Fitting a minibinder to a SnoaL-like protein

How does a small helical protein hold on to a surface where greasy side chains lie among polar ones and exposed backbone? It must bury the former without stranding the hydrogen-bonding groups of the latter. Here a 69-residue minibinder faces that problem on a SnoaL-like domain-containing protein from Streptomycetaceae. All structures are models, so read every effect on binding as a prediction rather than a measurement.

Target sequence: MTSETDPGTAPATQVTAVDTLYAQVQQFYAHQMQLLDSFDAERWADTFTEDAVFDLPALERPVRGRAELAAAVRRTKERQERNREQQRHWVGMLQVQPQPDGTLGTRYYALIYVTPDGGASTVMRMCVIEDVLVPYLGEWRACSRRVTFDG

Starting binder: GRRRRRRLSDEEFAAFYQFFALVFYAYLALNGGDDFSLEELEEFMRRAARVYEKYYGPEAVDDLLRRLD

Predicted complex (target, then binder):
């Protein structure tokens, strides 16, 4: 829209940007979590930057980089198959905070459901997740993820 | 396949401009900014480009900086 190219235009341009950004980030997380839950390890890892850091509470040190991220997905696939169960991530309560360096800070809740073969779904874990997202060639990538478990 | 570090097409430059403009406008909205100039937006983009060199590669960043001048 050519009428929206002047940065000195009214606050309505800025409000539209907030809404557009929020929708894009929601779509990003929907896609990313569905890649994870379908065990597309390579495409899931591609939603992170090459040197991304994924910090989980139970680990002595964070998972670093796409190779380790993809390997983690393959391990959870094997474990879920062995245990005859399916896990699924449901995320919500998203906050998006653009930063002066062009990154986004995000904070959201994740519920991890587990469904045993032939059984009922239950919540295995409630998490708070804080990410840093960077734009890359018309897409978002996560460069940092920190997970905090309830309990 | 192509290496991920390369010069940007016109479409890739437009995507960069569009995304960082989106971030800048949203940042101003959430932090009380009401007015800004094209020069302020482009200076923000120059800062962002230098921060993101490791993602875009040095040739792409040089290309971005030239196009923003």
């Amino acid at each position: 829209m050519t009428s929206e190219t002047d940065p000195g235009t009214a606050p309505a341009t800025q409000v539209t940007a907030v809404d557009t950004l929020y929708a894009q980030v929601q779509q990003f997380y929907a896609h990313q979590m569905q890649l994870l839950d379908s065990f597309d390890a390579e495409r899931w890892a591609d939603t992170f930057t090459e040197d991304a850091v994924f910090d989980l509470p139970a680990l002595e040190r964070p998972v670093r980089g796409r190779a380790e991220l993809a390997a983690a997905v393959r391990r959870t696939k094997e474990r879920q198959e062995r245990n005859r169960e399916q896990q699924r991530h449901w995320v919500g309560m998203l906050q998006v905070q653009p930063q002066p360096d062009g990154t986004l800070g995000t904070r959201y809740y994740a519920l991890i459901y587990v469904t045993p073969d032939g059984g009922a779904s239950t919540v295995m874990r409630m998490c708070v997740i804080e990410d840093v997202l960077v734009p890359y060639l018309g897409e978002w990538r996560a460069c940092s993820r920190r997970v905090t478990f309830d309990g | 396949g192509r290496r991920r570090r390369r010069r940007l097409s016109d479409e890739e430059f437009a995507a960069f401009y569009q995304f960082f403009a989106l971030v800048f406008y949203a940042y101003l909205a959430l932090n009380g900014g009401d007015d800004f100039s094209l020069e302020e937006l482009e200076e923000f983009m120059r800062r962002a480009a230098r921060v993101y060199e490791k993602y875009y590669g040095p040739e792409a960043v040089d290309d971005l900086l030239r196009r923003l001048d």

Every substitution is in the binder and is made on the best design so far, which is also the basis for comparison.

Would p.Tyr27Val with p.Leu41Phe likely compromise the binder's hold? Tyr27, in helix 1, rests on target Pro98, Gln99 and Pro100, while Leu41, in helix 2, has no steady contact. Unlikely; the predicted hold stays about the same, and the starting design remains. Valine keeps Pro98 and Gln99, which may be enough, and Phe41 makes no lasting contact.

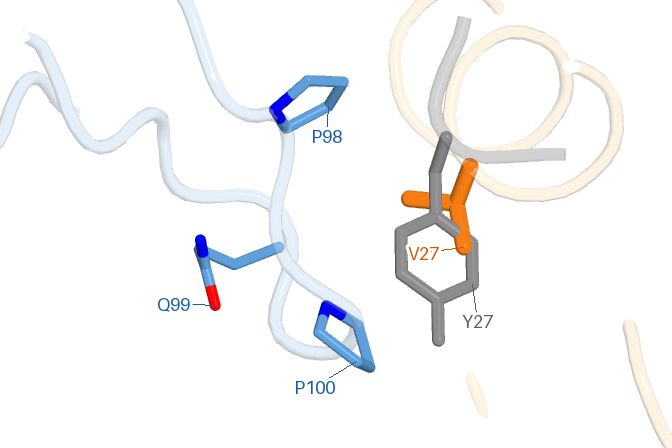
The p.Tyr27Val substitution by target Pro98, Gln99 and Pro100, with the old side chain gray, the new one orange and target residues blue. In every panel, a dashed line is a polar contact in that particular model; some don't hold up in repeat predictions, and the text doesn't count them.

Would you expect p.Ala48Arg with p.Tyr56Leu to help the binder engage? In helix 2, Ala48 grazes target Asp101 and Tyr56 lies against target Tyr136 and Leu137. No, the pair should hinder engagement. Arg48 meets Asp101 and Leu56 keeps both neighbors, but binder Gly33 loses its backbone hydrogen bond to target Gln14. Leucine may cover its patch less fully than a ring.

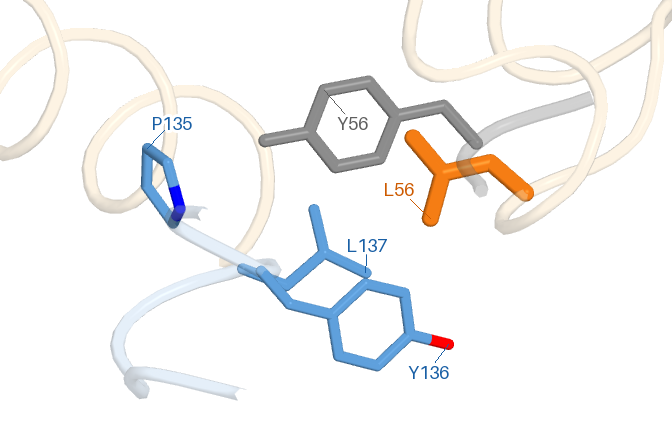
The p.Tyr56Leu substitution by target Pro135, Tyr136 and Leu137.

Would p.Ala26Met with p.Leu28Asn hurt the binder's grip? In helix 1, Ala26 sits against target Ala17 and Val18, and Leu28 brushes target Gln14. Yes, predicted binding weakens. Met26 reaches target Val18, Leu21, Val96 and Pro98, and Asn28 hydrogen-bonds to Gln14, but binder Leu30 loses Val18. The longer methionine may crowd its neighbor.

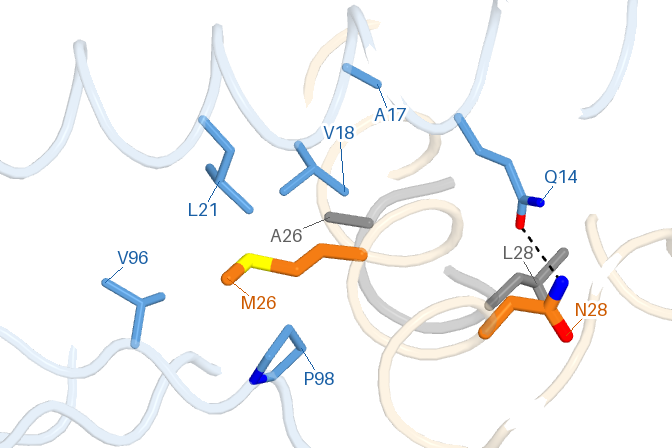
The p.Ala26Met and p.Leu28Asn substitutions among target Gln14, Ala17, Val18, Leu21, Val96 and Pro98.

Suppose someone claims that p.Val23Ile with p.Leu28Phe makes a better binder. Val23, in helix 1, touches target Gly102, Leu104 and Trp140, while Leu28 only skims target Gln14. Do you agree? Agree; it is predicted to bind better, and both substitutions are carried forward. Ile23 adds target Pro135 to valine's contacts, Phe28 has no steady partner, and binder Gly33 loses its bond to Gln14. Isoleucine's extra carbon plausibly fills nonpolar space, though neither change is tested alone.

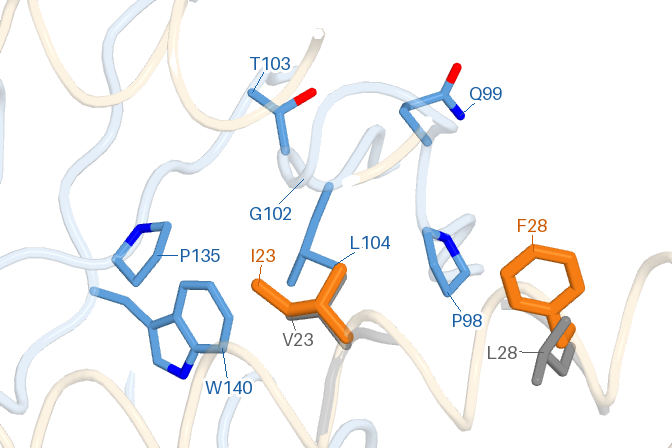
The p.Val23Ile and p.Leu28Phe substitutions, with target Pro98, Gly102, Leu104, Pro135 and Trp140.

Where does p.Phe44Leu with p.Arg47Met stand against the best design so far? In helix 2, Phe44 leans on target Pro100 and Gly102, and Arg47 on target Pro100 and Asp101. Far behind, by prediction. The model cannot place this binder confidently, so its contacts are unknown. Losing both a ring and a positive charge beside this acidic target loop may be too much.

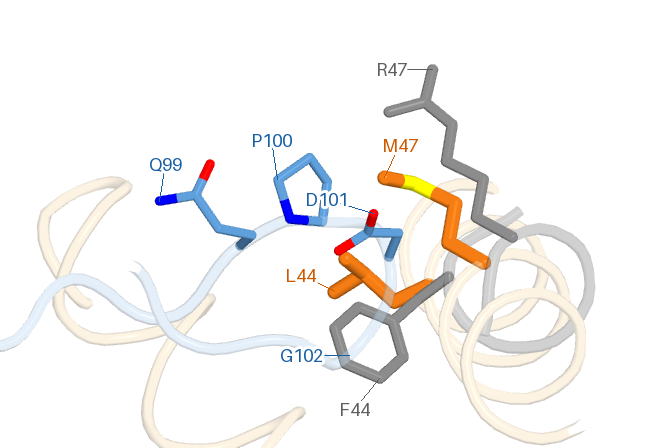
The p.Phe44Leu and p.Arg47Met variant laid onto the earlier pose, by target Pro100, Asp101 and Gly102.

Would p.Gly33Ala with p.Arg47Lys likely loosen the hold? Gly33, in a loop, hardly reaches target Gln14, and Arg47 lies along target Pro100 and Asp101. Unlikely; the computed hold is about unchanged, and neither is kept. Neither new residue has a steady contact, so arginine's packing seems dispensable here, perhaps offset by binder Phe20 and Phe24 gaining contacts.

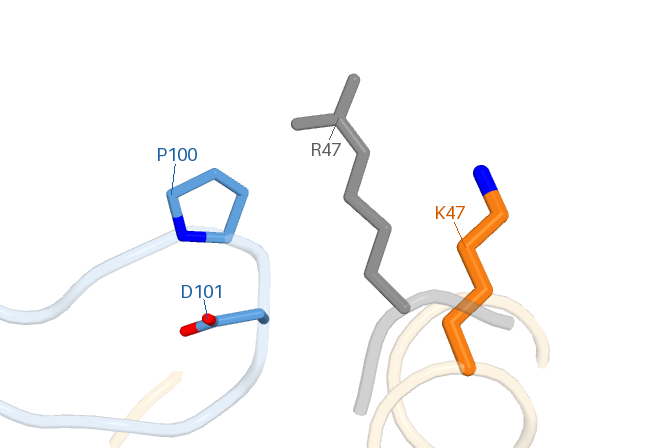
The p.Arg47Lys substitution by target Pro100 and Asp101.

Should p.Arg5Gly with p.Ala60Phe help engagement? Neither Arg5, in the N-terminal tail, nor Ala60, in helix 3, touches the target steadily. No, predicted engagement seems unaffected, and neither is kept. Gly5 stays free and Phe60 just grazes target Leu137, which binder Tyr56 lets go. Both positions are probably too peripheral to add much.

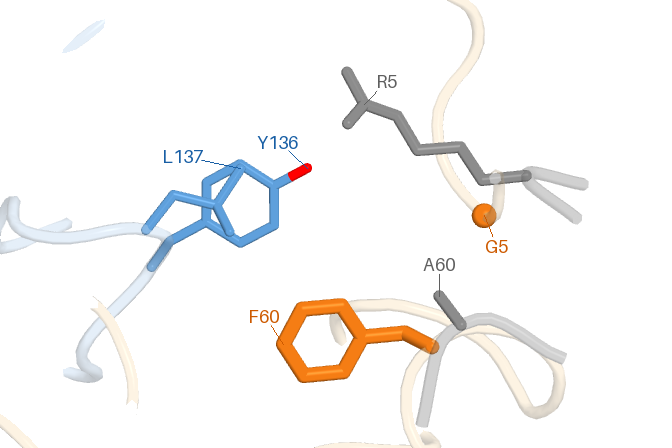
The p.Arg5Gly and p.Ala60Phe substitutions, with target Tyr136 and Leu137.

Would p.Gly33Met with p.Tyr52Asn hurt the grip? Gly33 skims target Gln14, while Tyr52, in helix 2, touches target Gly102 and Pro135 and hydrogen-bonds to the Gly102 backbone. No, the modeled grip improves, and both substitutions are carried forward. Met33 makes a backbone hydrogen bond to Gln14, and Asn52 bonds to the backbone of target Asp101. Binder Phe20 gains Pro135 and binder Phe24 gains target Pro100, so the smaller asparagine may let helix 1 settle closer, although the credit cannot be divided.

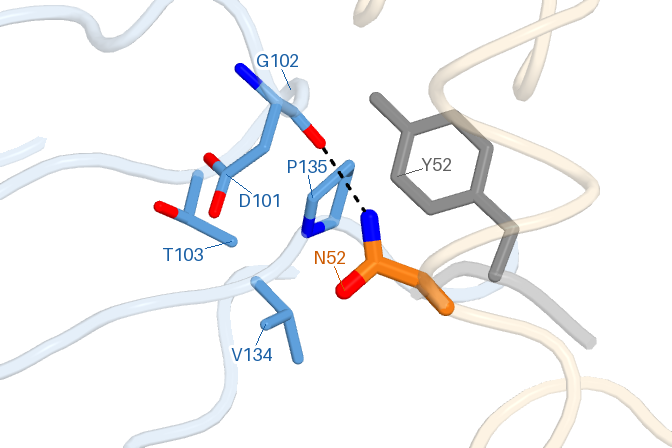
The p.Tyr52Asn substitution by target Asp101, Gly102 and Pro135.

Do you agree that p.Gly1Met with p.Phe36Tyr gives a better binder? Gly1, at the tip of the tail, has no steady contact, and Phe36, in a loop, rests on target Gln14. Disagree; predicted binding is much worse. Met1 stays free, Tyr36 scarcely reaches Gln14, and binder Phe24 leaves target Pro100 and Gly102. The added hydroxyl may disturb how the binder sits.

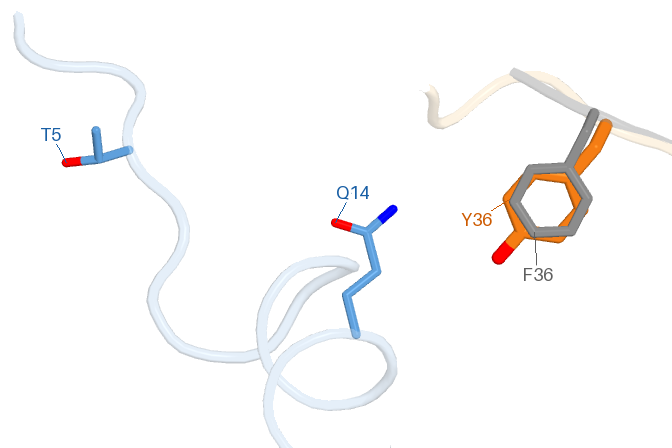
The p.Phe36Tyr substitution near target Thr5 and Gln14.

Where does p.Phe36Tyr stand when paired with p.Phe44Tyr? Phe36 contacts target Gln14, and Phe44 now only brushes target Pro100. Behind the best design so far, in the prediction. Tyr36 keeps Gln14, and Tyr44 packs against the target loop and hydrogen-bonds to the backbone of Gln99 and Gly102, yet binder Phe24 again loses its contacts. Both designs with Tyr36 fall back, which casts suspicion on it without isolating it.

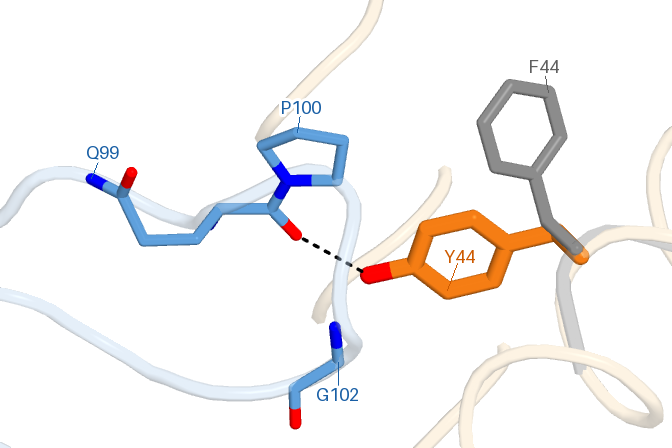
The p.Phe44Tyr substitution by target Gln99, Pro100 and Gly102.

Would p.Phe19Thr with p.Tyr25Ala likely compromise the hold? In helix 1, Phe19 spans target Pro135, Gly138, Glu139 and Trp140, and Tyr25 lies on target Gln14. Yes, severely, according to the model. The binder shifts, and Ala25 makes only glancing contacts. Thr19 keeps Pro135 and bonds to the backbone of target Leu137 and Gly138, but those bonds probably cannot replace the surface of two rings.

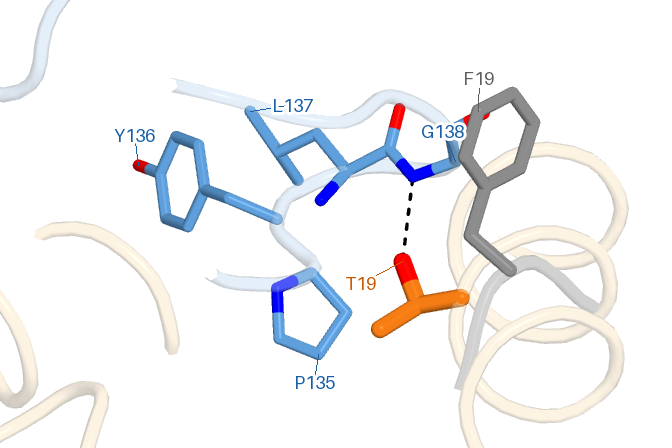
The p.Phe19Thr substitution by target Pro135, Tyr136, Leu137 and Gly138, with the old binder laid onto the new pose.

Would you expect p.Ala15Ile with p.Tyr25Ala to help? Ala15, in helix 1, meets target Leu137, and Tyr25 meets target Gln14. No, the pair should greatly hinder engagement. Ile15 keeps Leu137 and Ala25 just grazes target Ala17, while binder Phe19, Ile23 and Phe24 each lose contact somewhere. Two large losses with Ala25 suggest that the tyrosine matters, though isoleucine's bulk may contribute.

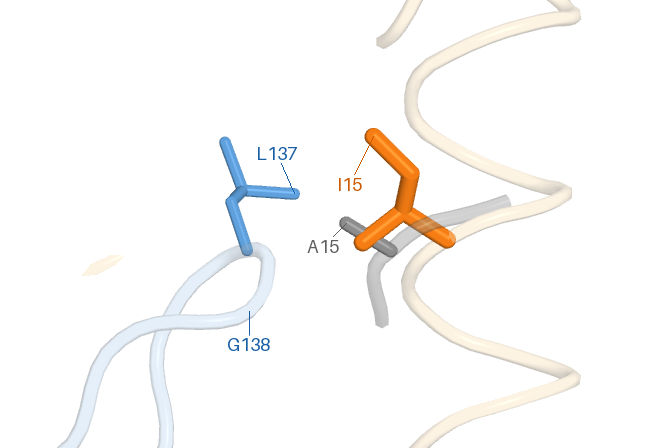
The p.Ala15Ile substitution by target Leu137 and Gly138.

Would p.Ile23Gln with p.Tyr27Met weaken the grip? Ile23 nestles among target Gly102, Leu104, Pro135 and Trp140, and Tyr27 covers target Pro98, Gln99 and Pro100. Yes, predicted binding drops sharply. Gln23 retains only Trp140 and Met27 only Pro98. Since valine was tolerated at 27, a polar amide in the greasy hollow at 23 is the likelier cause.

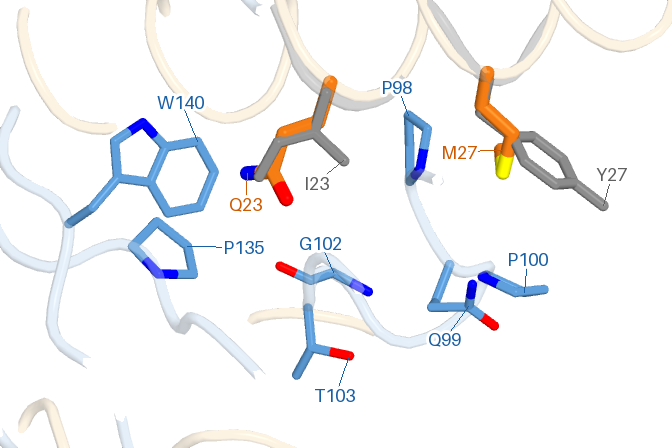
The p.Ile23Gln and p.Tyr27Met substitutions among target Pro98, Gln99, Pro100, Gly102, Pro135 and Trp140.

Would you agree that p.Leu22Asp with p.Tyr55Gly binds better? Leu22, in helix 1, touches target Ala17, Thr20 and Leu21, and Tyr55, in helix 2, touches target Thr49, Val134 and Cys143. Disagree; it is predicted to bind far worse. Both new residues make only faint contacts. Aspartate brings charge to a largely nonpolar patch, while glycine removes a ring and may destabilize its helix.

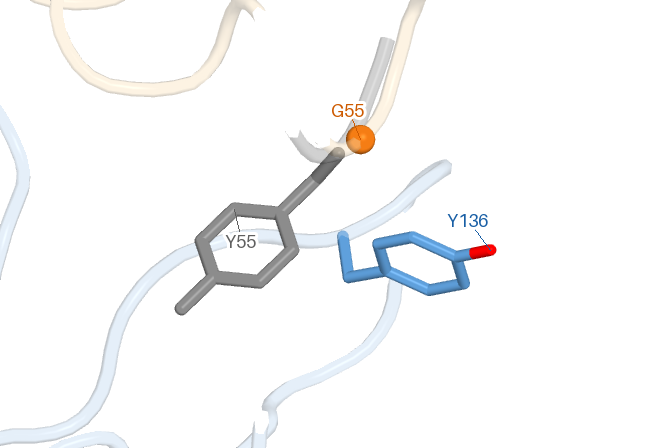
The p.Tyr55Gly substitution near target Tyr136, with the old binder laid onto the new pose.

How does p.Phe19Leu with p.Leu30Ala compare with the best design so far? Phe19 lies across target Pro135, Gly138, Glu139 and Trp140, and Leu30, in helix 1, meets target Val18 and Pro98. It falls behind in predicted binding. Leu19 loses Glu139, and Ala30 has no steady contact. Both stay nonpolar but probably bury too little surface.

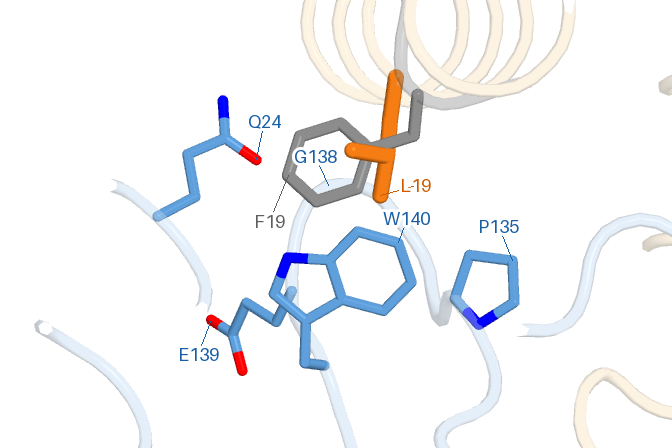
The p.Phe19Leu substitution by target Gln24, Pro135, Gly138, Glu139 and Trp140.

Would p.Leu30Trp with p.Phe36His likely compromise the hold? Leu30 bridges target Val18 and Pro98, and Phe36 rests on target Gln14. Yes, the modeled hold is much weaker. Trp30 keeps Pro98 but trades Val18 for target Gln97, and His36 hardly reaches Gln14. Tryptophan may be too large for leucine's place, and histidine, like tyrosine, adds polarity at 36.

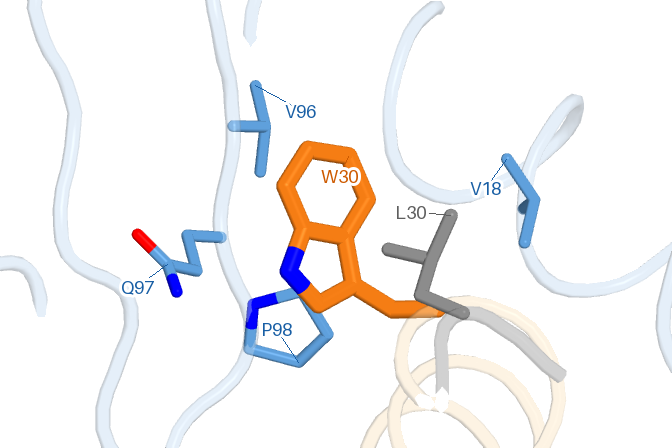
The p.Leu30Trp substitution among target Val18, Val96, Gln97 and Pro98.

Should p.Arg2His with p.Leu30Ile help engagement? Arg2, in the tail, has no steady partner, while Leu30 touches target Val18 and Pro98. No, predicted engagement is far poorer. No reliable placement emerges, so contacts cannot explain the drop. Isoleucine branches nearer the backbone and may fit poorly, but His2 cannot be excluded.

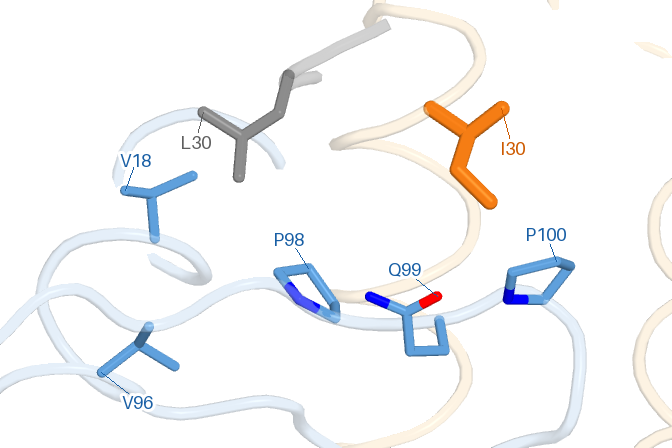
The p.Leu30Ile variant laid onto the earlier pose, by target Val18, Val96 and Pro98.

The best design overall carries p.Val23Ile, p.Leu28Phe, p.Gly33Met and p.Tyr52Asn. It is predicted to bind far better than the start, with a confidently modeled interface.

Final binder: GRRRRRRLSDEEFAAFYQFFALIFYAYFALNGMDDFSLEELEEFMRRAARVNEKYYGPEAVDDLLRRLD

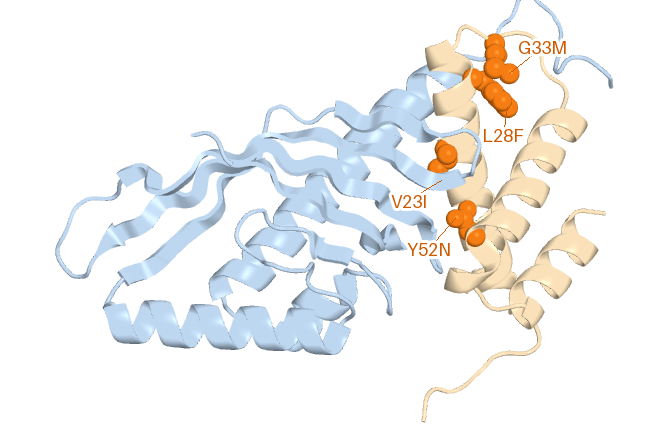
The whole final complex, with the target pale blue, the binder pale orange and side chains that differ from the start as orange spheres.

What does this target want? With the caution that substitutions come in pairs, the predictions favor a closely fitted, mostly nonpolar face on binder helix 1. That means an aromatic ring at 19 and isoleucine at 23 against target Pro135 and Trp140, leucine at 22 against target Leu21, a small residue at 26, and leucine at 30 between target Val18 and Pro98. Position 27 appears more forgiving.

Around that core, they favor binder Phe24 on target Pro100 and Gly102, Tyr25 and Phe36 on target Gln14, and tyrosines at 55 and 56 by target Val134 and Tyr136. Binder Met33 and Asn52 together supply hydrogen bonds involving backbone. They disfavor polar or charged side chains at 19, 22, 23 and 36, stripping the rings from 25 or 55, reshaping Leu30, and adding contacts that come at the expense of a neighbor's packing.